Interviewer: What surface of the target does this binder cover?

Designer: A mostly helical patch on a bacterial HopJ type III effector protein, with nonpolar side chains bordered by charged ones. All structures and binding effects here come from computation, not measurement.

Interviewer: The target sequence is: MAQSLLAQLKDGSAKFADVLAFIEARYQHTPTAFQNGTQLNAATENQGSAKVFSFAKIEGLNAENTLSLFAEHYASVLATPEATDHQNIRQFMQNGWDGIKFEGDALTAR

The starting nanobody is: QVQLVESGGGLVQVGGSLRLSCVVSGSISNILGTGWYRQAPGKRREMVADILGSGLIFYAGSVKGRFTISRDNAKKTSYLQMNNVKPEDTGVYYCRLFSREEYWGQGTQVTVSS

Structure prediction before any mutation:
Amino acid sequence: MAQSLLAQLKDGSAKFADVLAFIEARYQHTPTAFQNGTQLNAATENQGSAKVFSFAKIEGLNAENTLSLFAEHYASVLATPEATDHQNIRQFMQNGWDGIKFEGDALTAR
Amino acid sequence: QVQLVESGGGLVQVGGSLRLSCVVSGSISNILGTGWYRQAPGKRREMVADILGSGLIFYAGSVKGRFTISRDNAKKTSYLQMNNVKPEDTGVYYCRLFSREEYWGQGTQVTVSS
């Protein structure tokens, strides 16, 4: 299932909003705090990233495929290596899965 | 109140075709997607096809190339065209509408005879 989404991201058909809609169609989201390298995310913050990382972990995606789920935002980060925006993407590029720690389950199957 | 009503189920021979319809009544805002799911006896309900709000379409691997999902937003209707059906396609087919909440139809039986 994730492979079809990844293919549509690779060919440019899917955008970040489509990734979120795809996840929300399949999972119930519970706002959840998580740490990503040096980025600390409260349950009220960055829940799009919470959904992506939780979905990617459930699907067993490697770091590169996980980053591709950020779609146009990942492309923006790659184009601006000296910028400080999108810290959840930049931290995951640096630390991968080792930097991720959730305080609970952000996604549960529907 | 929102209601989803499936129609078009029935008996179909292996290799045949069948078209399912799902009519939505009531008012829903912020639709994230619509889709078709199925459940065979003794198995979990599985996704067959989805259309996201953007129009992106996803199929289960077992039906890709044989089934086509579509929608007519003006008629508040989604369709599942089932071609070249196989015995393993037998089950109860449910339409699903997803917004902030999710809505299910009551289901329509499809039986593929060998």
């Amino acid at each position: 299932m994730a492979q079809s989404l990844l293919a549509q991201l690779k060919d440019g058909s899917a955008k970040f909003a489509d990734v979120l809609a795809f996840i929300e169609a399949r999972y119930q989201h519970t706002p959840t705090a998580f740490q990503n390298g040096t980025q600390l995310n409260a349950a009220t913050e960055n829940q799009g990233s919470a959904k992506v990382f939780s979905f990617a972990k459930i699907e067993g995606l490697n770091a590169e495929n996980t980053l591709s789920l950020f779609a146009e935002h990942y492309a923006s980060v790659l184009a601006t290596p000296e910028a400080t925006d999108h810290q959840n993407i930049r931290q995951f590029m640096q630390n991968g899965w080792d930097g991720i720690k959730f305080e609970g389950d952000a996604l549960t199957a529907r | 109140q929102v209601q989803l009503v499936e129609s078009g189920g029935g008996l179909v021979q292996v290799g045949g075709s069948l078209r399912l319809s799902c009519v939505v009544s009531g008012s829903i805002s912020n639709i994230l997607g619509t889709g078709w799911y199925r459940q065979a006896p003794g198995k979990r309900r599985e996704m067959v096809a989805d259309i996201l709000g953007s129009g992106l379409i996803f199929y289960a691997g077992s039906v890709k190339g044989r089934f086509t999902i579509s929608r007519d937003n003006a008629k508040k209707t989604s369709y599942l065209q089932m071609n070249n059906v196989k015995p393993e396609d037998t089950g109860v087919y449910y339409c699903r509408l997803f917004s902030r909440e999710e809505y299910w139809g009551q289901g329509t039986q499809v039986t593929v005879s060998s």

Where do they meet?

Designer: Mainly at the binder's CDR2, with help from CDR1 and CDR3. Numbering runs sequentially along each chain, without an antibody scheme. Mutated residues are always the binder's, and their contact partners are the target's. Each round modifies the template, meaning the best design so far.

Interviewer: Round one combines L52W, L56M and F58L in CDR2 with R96I in CDR3. What do the originals touch?

Designer: L52 lies against D18 and A21, L56 against S13, A14 and D18, and F58 against S4, L5, Q8 and F22. R96 rests on A25 and hydrogen-bonds to its backbone. Predicted binding is sharply reduced. No reliable pose emerges, perhaps because so many contacts change together.

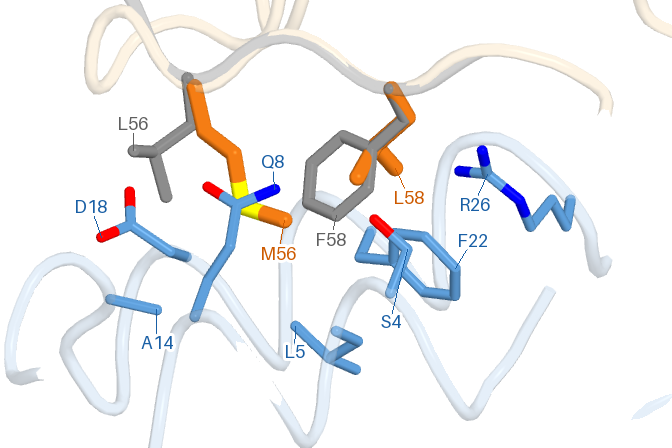
F58L and L56M overlaid on the template's pose near target L5, A14 and F22, with old side chains gray, new ones orange and target residues blue. Only one of the repeated predictions is pictured each time, with dashes for its possible hydrogen bonds; a bond that most other predictions lack is treated as absent in the text.

Interviewer: What about S54F and I57L?

Designer: S54 hydrogen-bonds to D18, and I57 to Q8 through a backbone bond. The pair is predicted to be very harmful, leaving the placement uncertain. I suspect S54F, since phenylalanine has no hydroxyl to offer the aspartate.

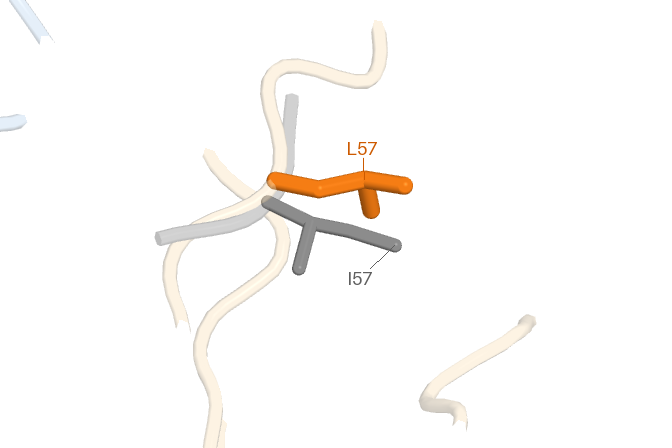
I57L, with no target residue close enough to draw.

Interviewer: And L32Y, G33V and T34V in CDR1, with F98L in CDR3?

Designer: L32 touches E24, F98 touches E24, A25 and R110, and G33 and T34 have no steady partner. Predicted binding is essentially unchanged. V33 reaches A25, but Y32 loses E24, L98 only grazes E24 and A25, and framework M47 leaves target M1. Gains and losses may cancel.

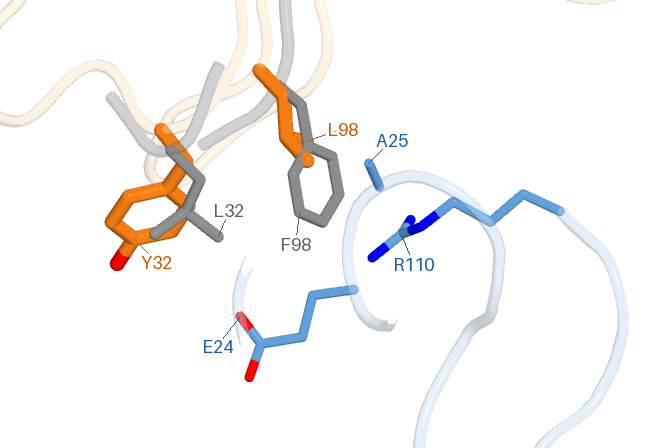
F98L and L32Y near target E24, A25 and R110.

Interviewer: Round four brings N30S, G33V, L52F and F98L.

Designer: N30 and G33 lack steady contacts, L52 covers D18 and A21, and F98 covers E24, A25 and R110. The set is predicted to be neutral. F52 now meets A21, F22 and A25, nonpolar company that plausibly suits a ring, while L98 keeps A25 and R110. The template stays.

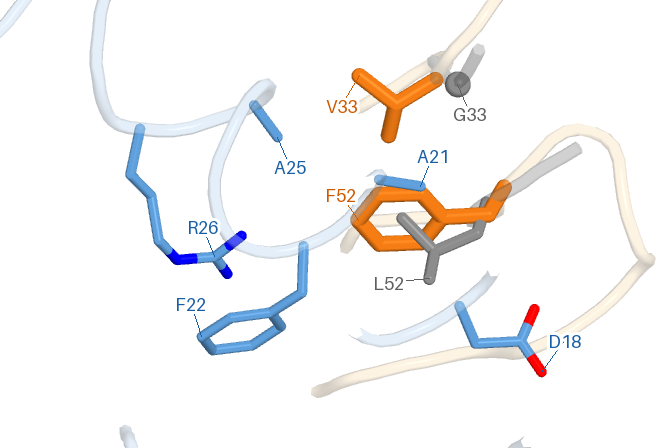
L52F and G33V near target A21, F22 and A25.

Interviewer: What does T34I do alone?

Designer: T34 has no lasting target contact. The mutation is predicted to be harmless, with no gain either. Isoleucine also finds no partner, which probably explains it.

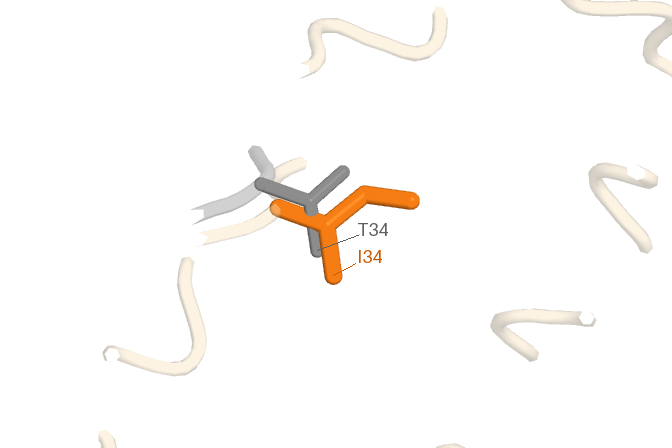
T34I, with no target residue within drawing range.

Interviewer: And G33V alone?

Designer: G33 has no side chain and no steady contact. Predicted binding is improved, so this becomes the template. V33 settles against A25, although L32 loses E24 and L52 loses A21. A small nonpolar group probably suits the alanine's methyl, and the accompanying mutations may have masked that benefit earlier.

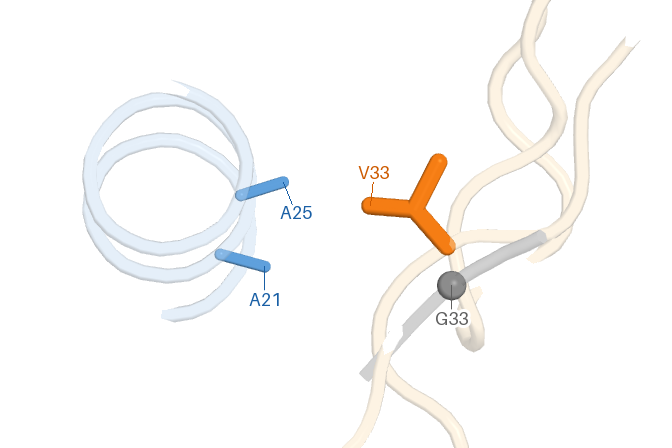
G33V near target A21 and A25.

Interviewer: Round seven pairs L56Q with F58W.

Designer: In this template L56 touches Q8, S13, A14 and D18, while F58 sits among S4, L5, Q8 and F22. The pair is predicted to be strongly deleterious. No convincing complex forms. Glutamine may be too polar, or tryptophan too large.

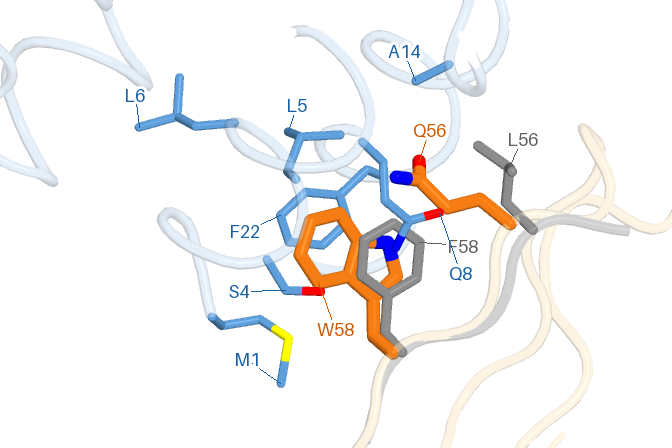
F58W and L56Q overlaid on the template's pose near target L5, Q8, A14 and F22.

Interviewer: What happens with D50E, S54K, I57L and F58K?

Designer: D50 forms a salt bridge with R26, S54 and I57 bond to D18 and Q8, and F58 covers L5 and F22. Predicted binding is greatly reduced, and the pose is unresolved. Lysine's charge would probably be costly beside L5 and F22, though any of these mutations could contribute.

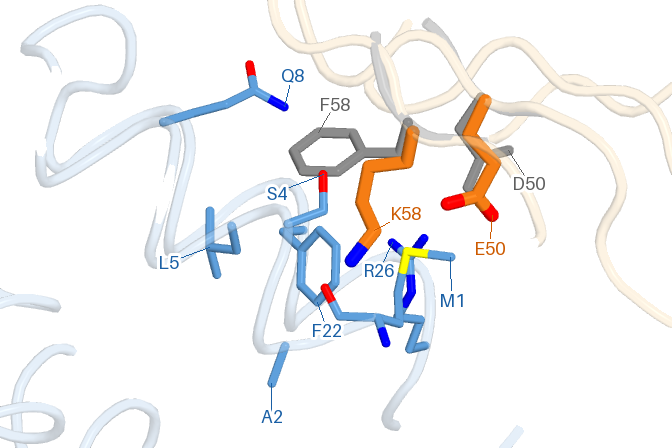
F58K and D50E overlaid on the template's pose near target L5, F22 and R26.

Interviewer: How about I57K with F98L?

Designer: I57 has its backbone bond to Q8, and F98 touches E24, A25 and R110. Together they are predicted to be beneficial, and both enter the template. K57 keeps the bond, L98 touches only R110, and L32 and L52 regain E24 and A21. A smaller residue at 98 may let neighbors settle, but neither mutation is isolated.

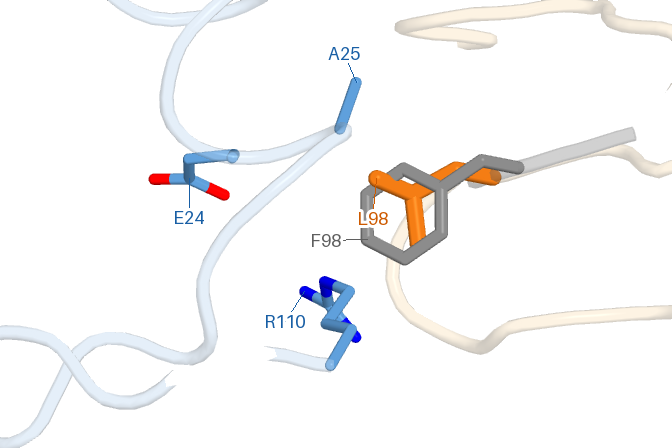
F98L near target E24, A25 and R110.

Interviewer: Round ten is S54N and R96D.

Designer: S54 bonds to D18. R96 bonds to the A25 backbone, close to the similarly charged R110. This combination is predicted to be severely harmful, with no dependable pose. Reversing the charge might seem attractive, but aspartate cannot donate arginine's hydrogen bond. Asparagine may also fit D18 poorly.

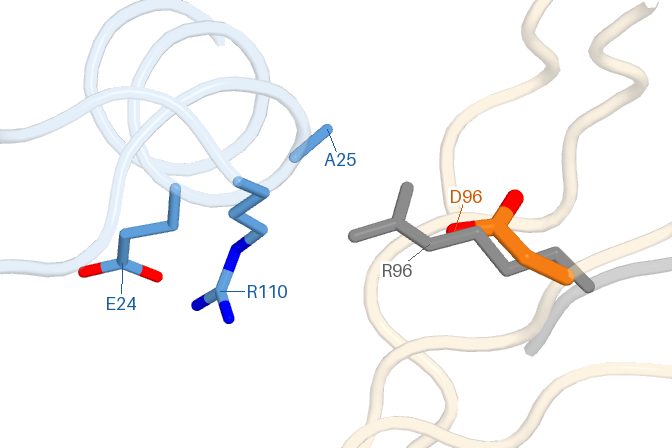
R96D near target E24, A25 and R110.

Interviewer: And L52Y with F58N?

Designer: L52 rests on D18 and A21, and F58 on the patch around L5 and F22. Predicted binding is much reduced, and the binder finds no settled position. Small, polar asparagine probably cannot replace the ring's nonpolar coverage, though tyrosine may share the blame.

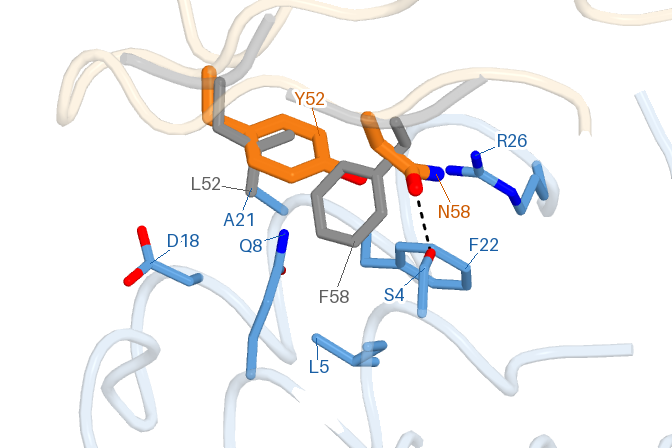
F58N and L52Y near target L5, D18, A21 and F22.

Interviewer: What about L32K, L52R, K57Q and F58M?

Designer: L32 contacts E24, L52 contacts D18 and A21, K57 bonds to Q8, and F58 covers L5 and F22. The set is predicted to be highly deleterious. The binder adopts a different pose: K32 pairs with target D105, R52 meets target Y27, I58 and E59, M58 touches target M1, and Q57 loses its partner. The new salt bridges apparently cannot replace the original fit.

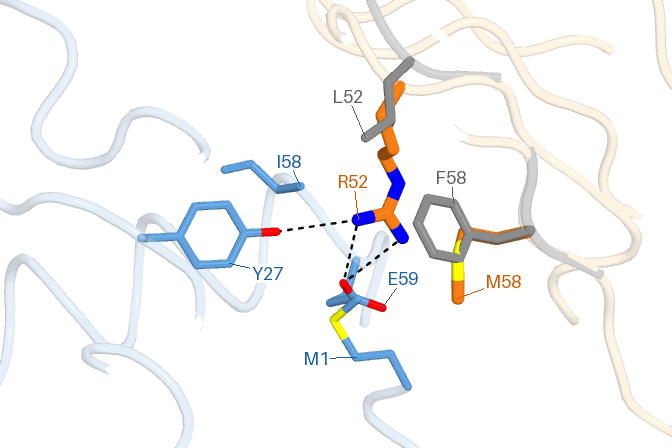
F58M and L52R near target M1, Y27, I58 and E59, with the template overlaid on the variant's pose.

Interviewer: Round thirteen combines D50Y, L52Y, Y59F and R96S.

Designer: D50 pairs with R26, L52 touches D18 and A21, Y59 brushes M1, and R96 bonds to A25. Predicted binding is drastically reduced, with no trustworthy pose. Removing the salt bridge and arginine's hydrogen bond together is a plausible cause.

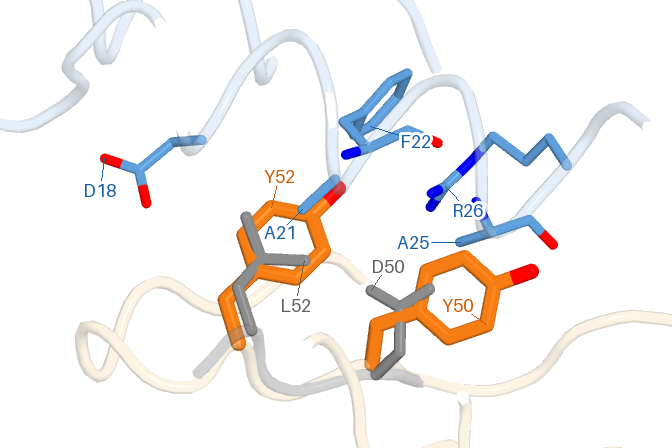
L52Y and D50Y overlaid on the template's pose near target D18, A21, F22 and R26.

Interviewer: What does L56F do by itself?

Designer: L56 nestles against S13 and A14, in a loop, and against D18. This single mutation is predicted to be very harmful, leaving no well-defined complex. Phenylalanine is also nonpolar, so leucine's size and branched shape probably matter, consistent with the losses involving methionine and glutamine here.

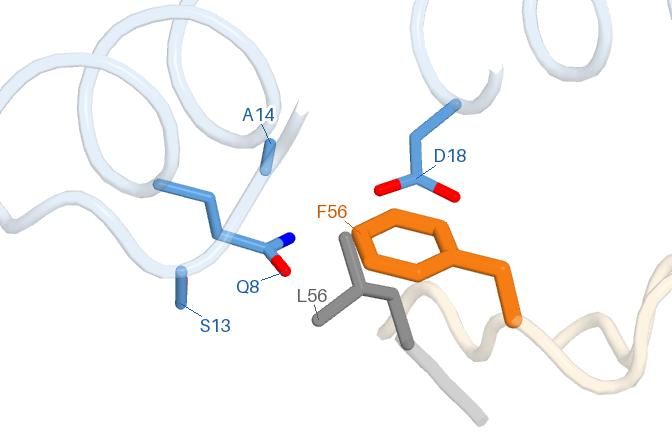
L56F near target Q8, S13, A14 and D18.

Interviewer: And N30S and L32Y in CDR1, with R100G and E101T in CDR3?

Designer: Of these, only L32 has a steady contact, with E24. The group is predicted to be helpful and joins the template. None of the new residues holds a contact, and V33 loses A25, so the contacts do not explain the gain.

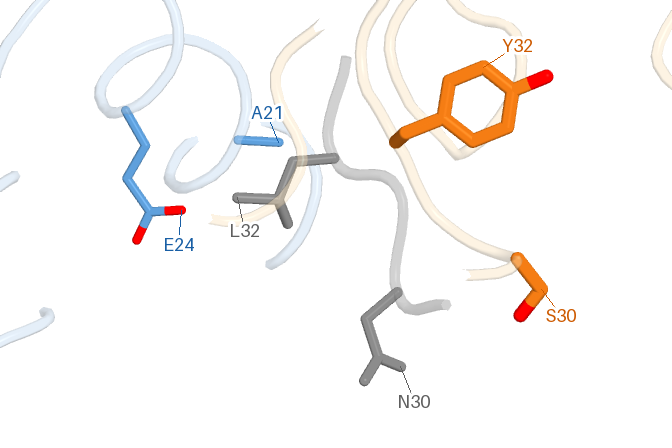
L32Y and N30S near target A21 and E24.

Interviewer: Round sixteen brings T34V, L52F, K57I and T101E.

Designer: T34 and T101 lack steady partners, L52 now touches D18, A21 and F22, and K57 bonds to Q8. Predicted binding is greatly reduced. F52 keeps A21 and F22 but loses D18, I57 keeps its bond, and the others stay uninvolved. Since F52 also lacked D18 in the neutral fourth round, the contacts hardly explain this loss.

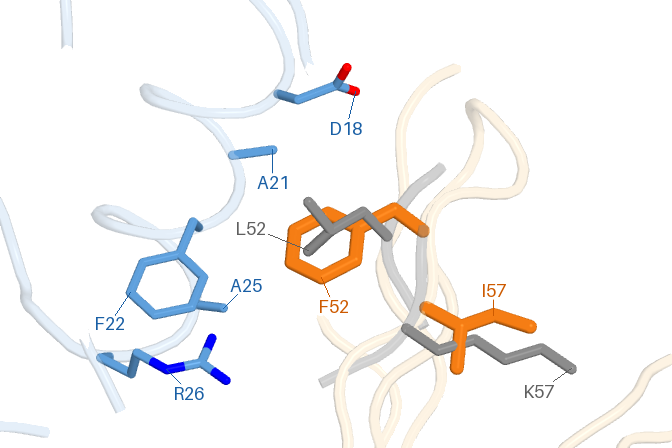
L52F and K57I near target D18, A21 and F22.

Interviewer: Which design comes out best overall?

Designer: The template from round fifteen, carrying N30S, L32Y, G33V, I57K, F98L, R100G and E101T. Its predicted binding is greatly improved over the start, and its interface is modelled with confidence.

Its sequence is: QVQLVESGGGLVQVGGSLRLSCVVSGSISSIYVTGWYRQAPGKRREMVADILGSGLKFYAGSVKGRFTISRDNAKKTSYLQMNNVKPEDTGVYYCRLLSGTEYWGQGTQVTVSS

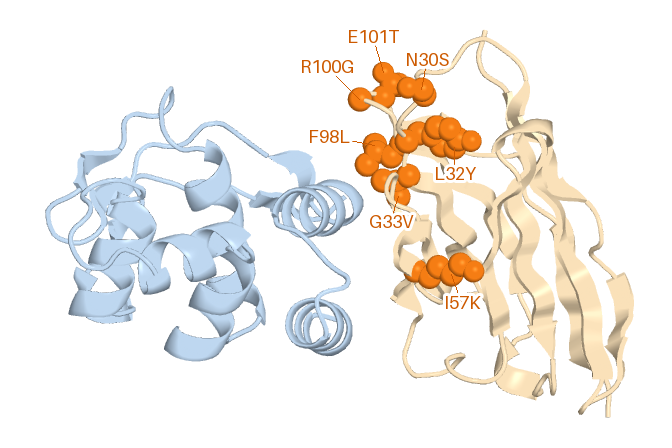
The whole final complex, target pale blue and binder pale orange, with side chains that differ from the start as orange spheres.

Interviewer: So what does this target want from a binder?

Designer: The predictions favor keeping the CDR2 core: phenylalanine at 58 over target L5 and F22, leucine at 52 against A21 and F22, and leucine at 56 beside S13 and A14. Around it, they favor binder D50 paired with R26, S54 bonded to D18, and R96 bonded to the A25 backbone. Position 57 reaches Q8 through its backbone, with lysine in the best design. Valine is favored over glycine at 33, and leucine at 98 fits against A25 and R110.

They argue against phenylalanine at 56, replacing F58, and disturbing those polar partners. Only the first of these warnings rests on an isolated mutation; the others come from combinations.